User: The target is the fluoroacetyl-CoA-specific thioesterase-like domain-containing protein from Marinitoga.

Target sequence: MMEVSWGKVKELEGKEFNYSFNVNDEGFLWSEKEDYKNFNLLSTTALLEELFRASTELLEPYIPNHVAVVSSARINHIAPTPYGFKVFMKIKVIYVKENKIKFFAEVYDEMEKIAEAEFKKVIVNRIALKRRTNEKSSKII

Starting nanobody, numbered sequentially: QVQLVESGGGMVQPGGSLRLSCAASGFTVNYNLMSWVRRAPGKGPEWVSTIKPFDVKIDYADSVKGRFTISRDNAKNTLYLQMNSLKPEDTALYYCAKYQGSFFDTKYYWGQGTQVTVSS

Co-folded model of the target and the binder:
């Protein structure tokens, strides 16, 4: 029987983890309008998604049958990053309170700090989340 | 606040060696593009060497290749320039520099510099 390792999740508090990715796909590019891709710049939304993905990878071993849903996020995007650059994310677990986790991240590219972010996740059961989504969808007319 | 303090300069004979240090505060050296720049008497700034974050790439000016080595100590948050086979034309005030860009412009932070004098 696989259960959440709440003790091991709590032990993450105060720890710092390093992740990286390459800006090597058009999906990473700033594209609020299609022609914005011509600027060849990492989008703020792609950066946030990579931060959330990294936090998912961090938590996944400890939360079987559960997912961590983003409940809040704040980012200061400080400097541009061109296509082809490598991005380094330093993520610290600020606190773990019950099923709630707060993260702080510093993000760098090959030249400088490019962002700071704070975000919170709530650990919830997969089946319960899916059931709640289905229940909400069934009430639409 | 970003601060850079260079040290380790001095007087040496041609062929000698010096190791320059740049103590940094207000940011992490390993996460930033850092450069050494020098200014000889009566001349403008001349780029010497650059190291990218996480040692991804290191570049040198042709005039110093094979003689100078840029490095850093992450535990001490300090940038170094090892200068070997020094020549009279290496005489200059040496600065370490931190690149800082934005969506609008580019800025460099500099230290006060450390003097290197190479003479017989």
């Amino acid at each position: 029987m696989m259960e959440v390792s709440w003790g091991k999740v709590k032990e993450l508090e105060g720890k710092e983890f390093n992740y990286s990715f390459n800006v090597n796909d058009e999906g990473f590019l700033w594209s609020e309008k299609e022609d914005y891709k011509n600027f060849n710049l990492l989008s703020t939304t792609a950066l946030l998604e990579e931060l959330f993905r990294a936090s998912t990878e961090l938590l996944e071993p400890y939360i079987p049958n559960h997912v961590a849903v983003v409940s809040s996020a704040r980012i200061n995007h400080i400097a541009p990053t061109p296509y082809g650059f490598k991005v380094f994310m330093k993520i610290k677990v600020i606190y773990v309170k019950e099923n709630k986790i707060k993260f702080f991240a510093e993000v760098y590219d090959e030249m400088e700090k490019i962002a700071e972010a704070e975000f919170k996740k709530v650990i919830v059961n997969r089946i319960a989340l899916k059931r709640r989504t289905n229940e909400k969808s069934s009430k639409i007319i | 606040q970003v601060q850079l303090v260079e040290s380790g300069g001095g007087m040496v004979q041609p062929g000698g060696s010096l190791r320059l240090s740049c103590a940094a505060s207000g940011f992490t050296v390993n996460y930033n593009l850092m450069s050494w720049v020098r200014r000889a008497p009566g001349k403008g700034p001349e780029w010497v060497s650059t190291i990218k974050p996480f040692d991804v790439k290191i570049d040198y000016a042709d005039s110093v290749k094979g003689r100078f080595t840029i490095s850093r100590d992450n535990a001490k948050n300090t940038l170094y320039l090892q200068m070997n086979s020094l020549k009279p034309e290496d005489t200059a005030l040496y600065y370490c520099a931190k690149y800082q860009g934005s969506f609008f412009d580019t800025k460099y932070y500099w230290g006060q510099g450390t003097q290197v004098t190479v003479s017989s």

All structures and binding outcomes here are computed, not measured. If we introduce Y31F/F104L, should we expect the binder to improve?

Model: No, expect no meaningful change. The binder's Tyr31 rests against target Lys90 and Tyr108, while its Phe104 has no consistent partner. The variant cannot be placed reliably on the target, so its contacts offer no explanation. The starting design remains the baseline.

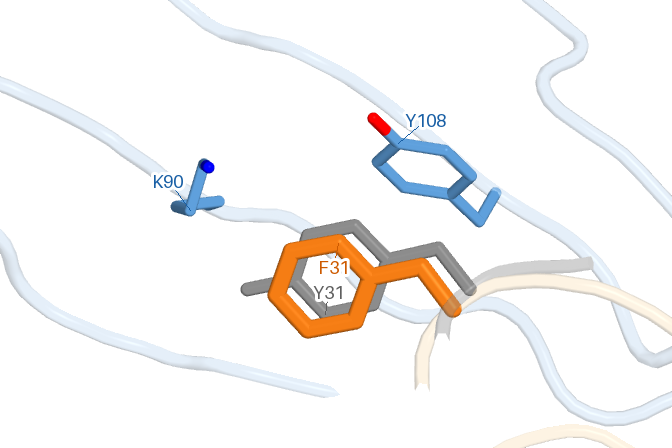
Y31F beside target Lys90 and Tyr108, with the old side chain gray, the new one orange and target residues blue. Only one of the repeated predictions is pictured each time, with dashes for its possible hydrogen bonds; only those that persist from model to model count as bonds in the text.

User: Is P53A likely to hurt the interaction?

Model: No, it is predicted to help greatly. Pro53 in CDR2 lies against target Glu110 and Met111. Alanine keeps the Glu110 contact and adds a backbone-to-backbone hydrogen bond with it, and the binder's Val56 now reaches that glutamate too. Proline has no amide hydrogen to donate, so freeing the backbone plausibly explains the gain. P53A joins the baseline.

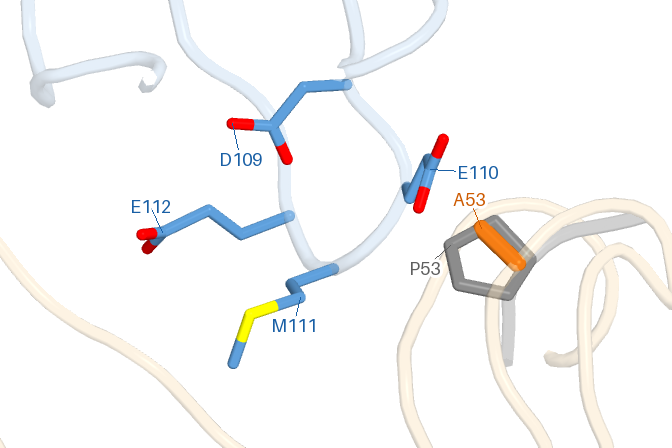
P53A beside target Asp109, Glu110, Met111 and Glu112.

User: Does the F103W variant retain, exceed or fall short of the baseline's binding?

Model: It is predicted to retain it. Phe103 in CDR3 covers target His77, Ile78, Ala79 and Pro80. Tryptophan covers the same stretch and adds hydrogen bonds to the backbone of His77 and Ile78, which bring no evident benefit. The baseline keeps Phe103.

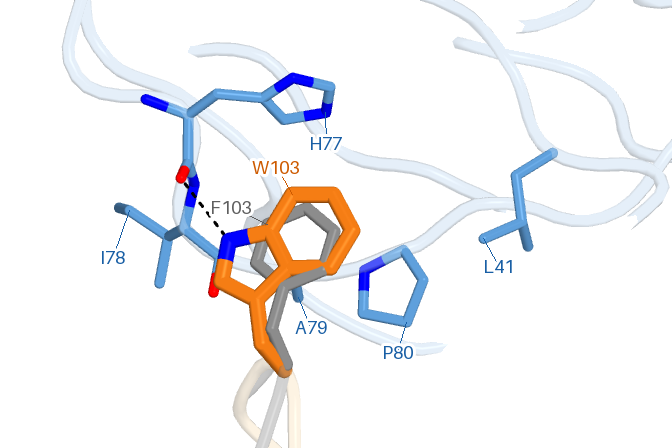
F103W with target Leu41 and His77 through Pro80.

User: Should we expect an improvement from N32S/G101S?

Model: Yes, an improvement is expected. In CDR3, Ser101 preserves glycine's backbone hydrogen bond to target Glu112 and adds another, a natural role for a hydroxyl near a carboxylate. In CDR1, Asn32 grazes target Met111, Glu112 and Lys113, and serine grazes only Met111. The added bond may be responsible, but the mutations come together, and both carry forward.

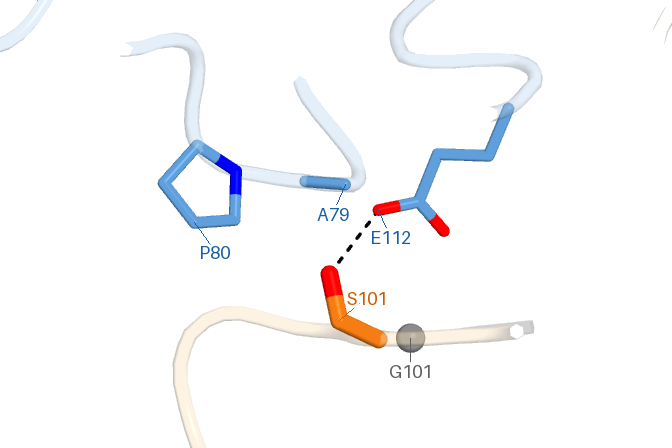
G101S with target Ala79, Pro80 and Glu112.

User: Would Y31M weaken the interaction?

Model: Yes, weaker binding is predicted. In the current baseline, Tyr31 in CDR1 touches target Lys90 and Tyr108 and also hydrogen-bonds to the lysine. Methionine touches both without that bond, suggesting that the hydroxyl, the ring or both are useful. Tyr31 stays.

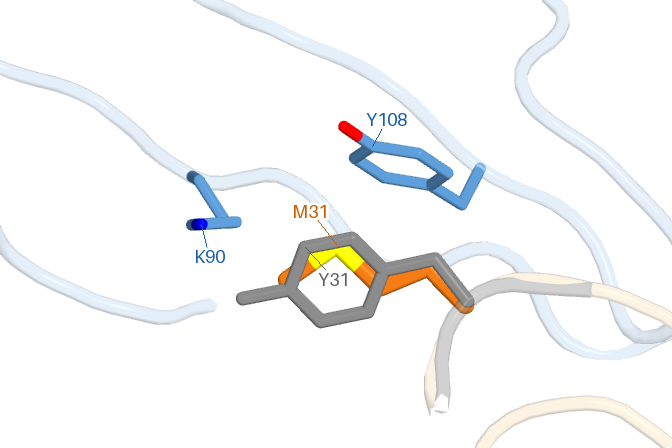
Y31M beside target Lys90 and Tyr108.

User: How does Q100K/S101N compare with the baseline?

Model: Its predicted binding falls far short. Binder position 100 only brushes target Glu112, as either glutamine or lysine. Asn101 keeps the backbone bond to Glu112 but loses serine's additional one, and the binder's Tyr99 loses its packing against that residue. The larger amide may fit poorly, though the lysine could share the blame. Neither is kept.

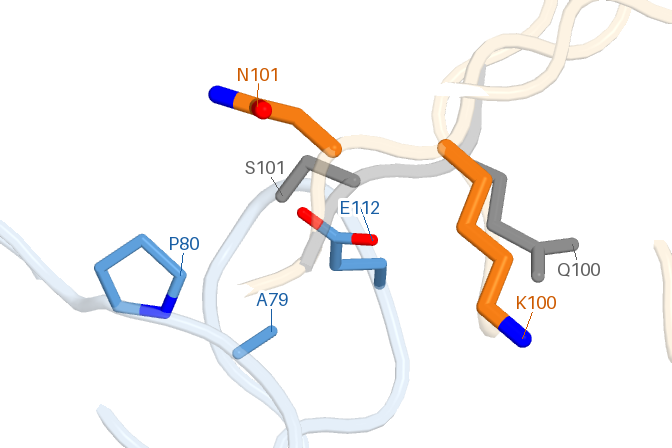
Q100K/S101N with target Ala79, Pro80 and Glu112.

User: If we introduce L33N, should the binder improve?

Model: No, expect a steep decline. Leu33 in CDR1 sits against target Met111, and their backbones share a hydrogen bond. Asparagine preserves both contacts, so these alone don't explain the drop. A polar amide may be costly to bury against a hydrophobic methionine. Leu33 stays.

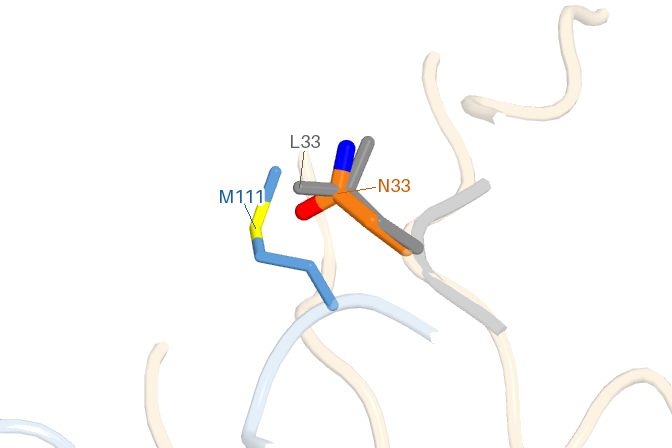
L33N beside target Met111.

User: Is K52R/F103W likely to hurt binding?

Model: No, it is predicted to help. Arg52 in CDR2 maintains lysine's salt bridge to target Glu110 and also packs against it. The binder's Trp103 covers target His77 through Pro80, as phenylalanine does, and adds a hydrogen bond to the His77 backbone. Since F103W alone is neutral on an earlier baseline, the arginine or the combination probably supplies the gain. Both enter the baseline.

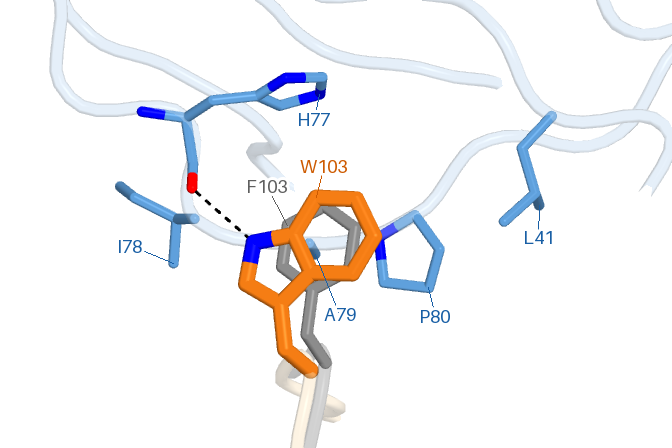
F103W beside target Leu41, His77, Ile78, Ala79 and Pro80.

User: Does S32D/R52G match, beat or trail the baseline?

Model: It is predicted to trail by a wide margin. Glycine removes the side chain that pairs with target Glu110, while aspartate puts a negative charge where Ser32 skims Met111, in an acidic target loop. Either could be harmful, but the variant has no dependable modelled arrangement to confirm this. The baseline stands.

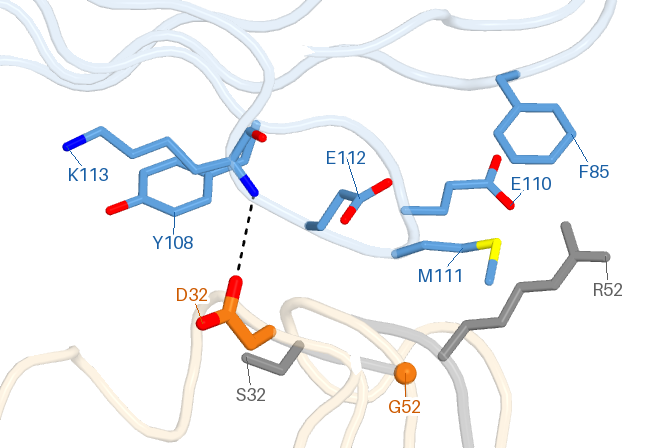
S32D/R52G with target Phe85, Tyr108 and Glu110 through Lys113.

User: Should L33M/V56R make a better binder?

Model: No, expect a decline. Met33 reproduces leucine's contacts with target Met111. Arg56, like valine, touches target Phe88 and Glu110. It gains a salt bridge to Glu110 but also lies against the target's positively charged Lys86. Repulsion may outweigh the new pairing, or flexible methionine may fit less well than leucine. Neither carries forward.

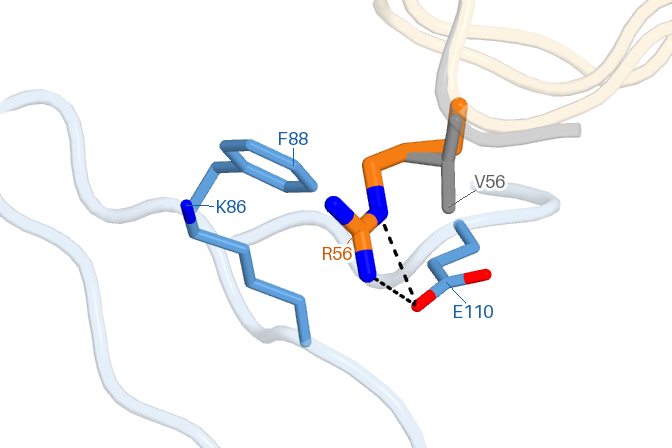
V56R with target Lys86, Phe88 and Glu110.

User: Is A53G/Y99R likely to harm the interaction?

Model: Yes, the prediction is less favorable. Gly53 retains the backbone bond to target Glu110 but loses alanine's packing. The binder's Tyr99 leans on target Met111 and Glu112, which arginine hardly reaches. A new hydrogen bond from binder Gln100 to the backbone of target Lys113 apparently fails to compensate. Ala53 and Tyr99 stay.

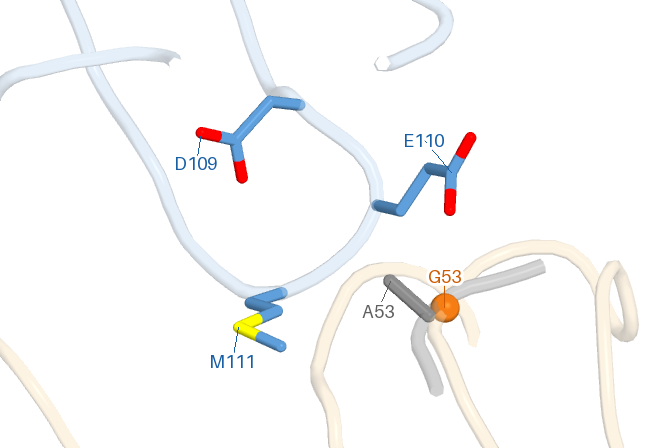
A53G beside target Asp109, Glu110 and Met111.

User: Does Y31F/W103L retain, exceed or fall short of baseline binding?

Model: It is predicted to fall far short. Phe31 still meets target Lys90 and Tyr108 but lacks the hydroxyl for bonding to the lysine. Leu103 loses tryptophan's bond to target His77 and only grazes Ile78 and Pro80. Leucine seems too small to cover this patch, although the two losses cannot be separated. Both mutations are dropped.

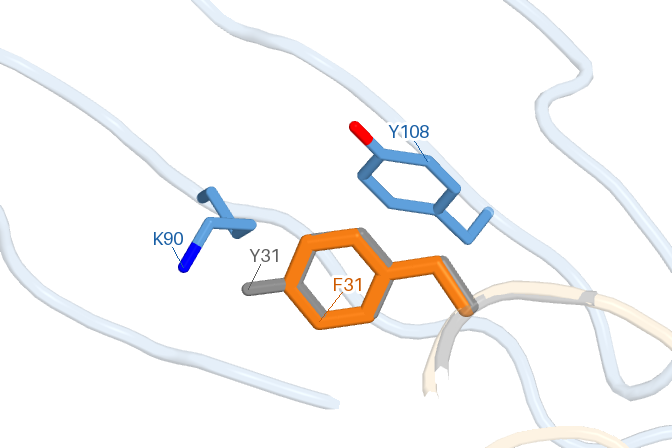
Y31F with target Lys90 and Tyr108.

User: If we introduce V56A/Q100E, should we expect a gain?

Model: No, a decline is expected. Shortening the binder's Val56 to alanine preserves contact with target Glu110 but gives up Phe88. Glu100, like glutamine, makes only glancing contact with target Glu112. Lost hydrophobic packing and extra negative charge near an acidic loop are both plausible causes. The baseline is unchanged.

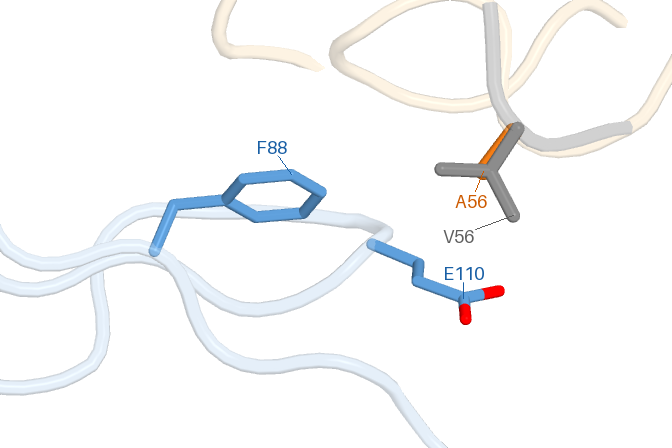
V56A beside target Phe88 and Glu110.

User: Would S32N/Y99F hurt the interaction?

Model: No, predicted binding stays about the same. Binder position 32 remains peripheral, with asparagine skimming target Met111 and Glu112. Phe99 rests on those two residues just as tyrosine does, suggesting that the hydroxyl is dispensable here. The baseline keeps Ser32 and Tyr99.

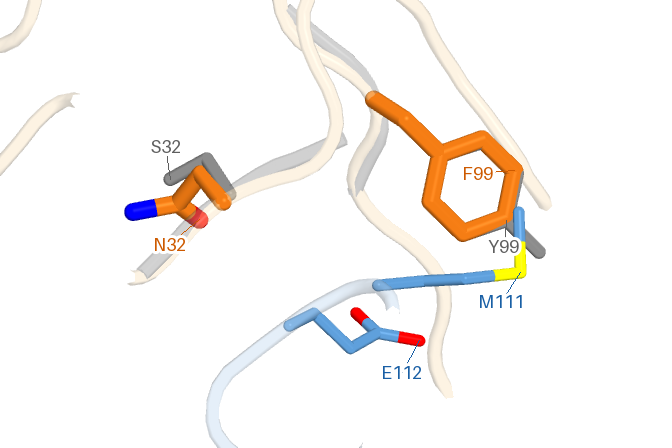
S32N/Y99F with target Met111 and Glu112.

User: Where does Y31I/Y99F stand against the baseline?

Model: Its predicted binding falls short. Ile31 touches target Tyr108 but loses both the packing and the hydrogen bond with Lys90. Phe99 again preserves the contacts with target Met111 and Glu112. Because the previous variant tolerates Y99F, Y31I is the likelier cause. Neither is adopted.

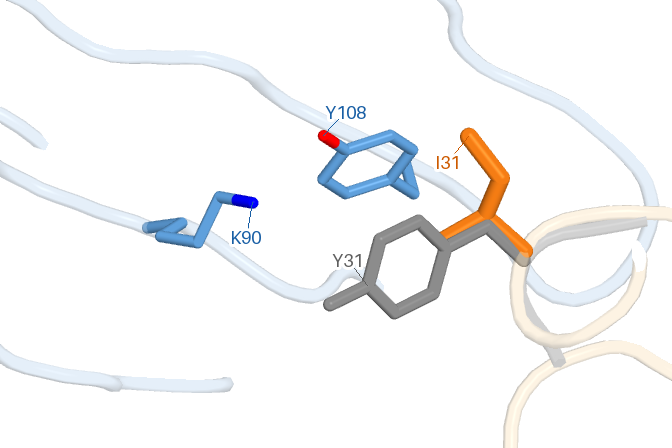
Y31I beside target Lys90 and Tyr108.

User: Which design is best overall, and what does this target want from a binder?

Model: The best carries N32S/K52R/P53A/G101S/F103W. It is predicted to bind far better than the start, with moderate confidence in the modelled interface.

Final sequence: QVQLVESGGGMVQPGGSLRLSCAASGFTVNYSLMSWVRRAPGKGPEWVSTIRAFDVKIDYADSVKGRFTISRDNAKNTLYLQMNSLKPEDTALYYCAKYQSSWFDTKYYWGQGTQVTVSS

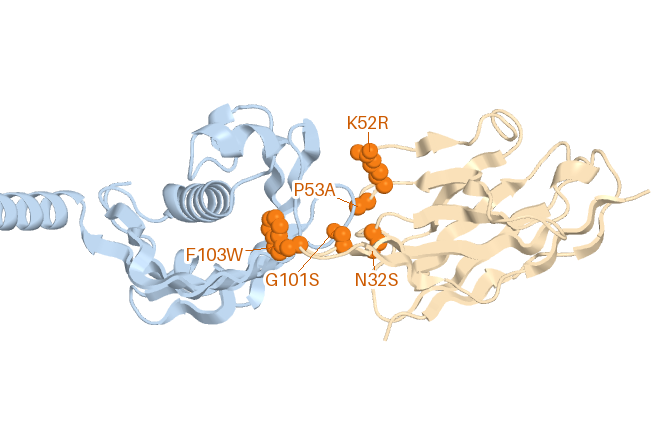
The final complex, with the target pale blue, the binder pale orange and side chains that differ from the start as orange spheres.

The predictions favor a binder that grips the target's Glu110, Met111 and Glu112 loop through both backbone and side chains. Glu110 suits arginine at binder position 52 and alanine at 53, which offers a free backbone amide and a small packing surface. Met111 suits hydrophobic leucine at 33 and an aromatic ring at 99, while Glu112 suits a small hydrogen-bond donor, serine, at 101.

Around that loop, they favor binder Tyr31 against target Lys90 and Tyr108, binder Val56 against target Phe88, and a large aromatic at 103 over target His77 through Pro80. The binder's Phe54 also contacts target Phe88 and Tyr108, but no variant tests it.

They argue most directly against proline at 53, asparagine at 33 and methionine at 31. Less directly, the paired mutations discourage trimming the side chains at 52, 53, 56 or 103, or placing a charge near a like charge on the target.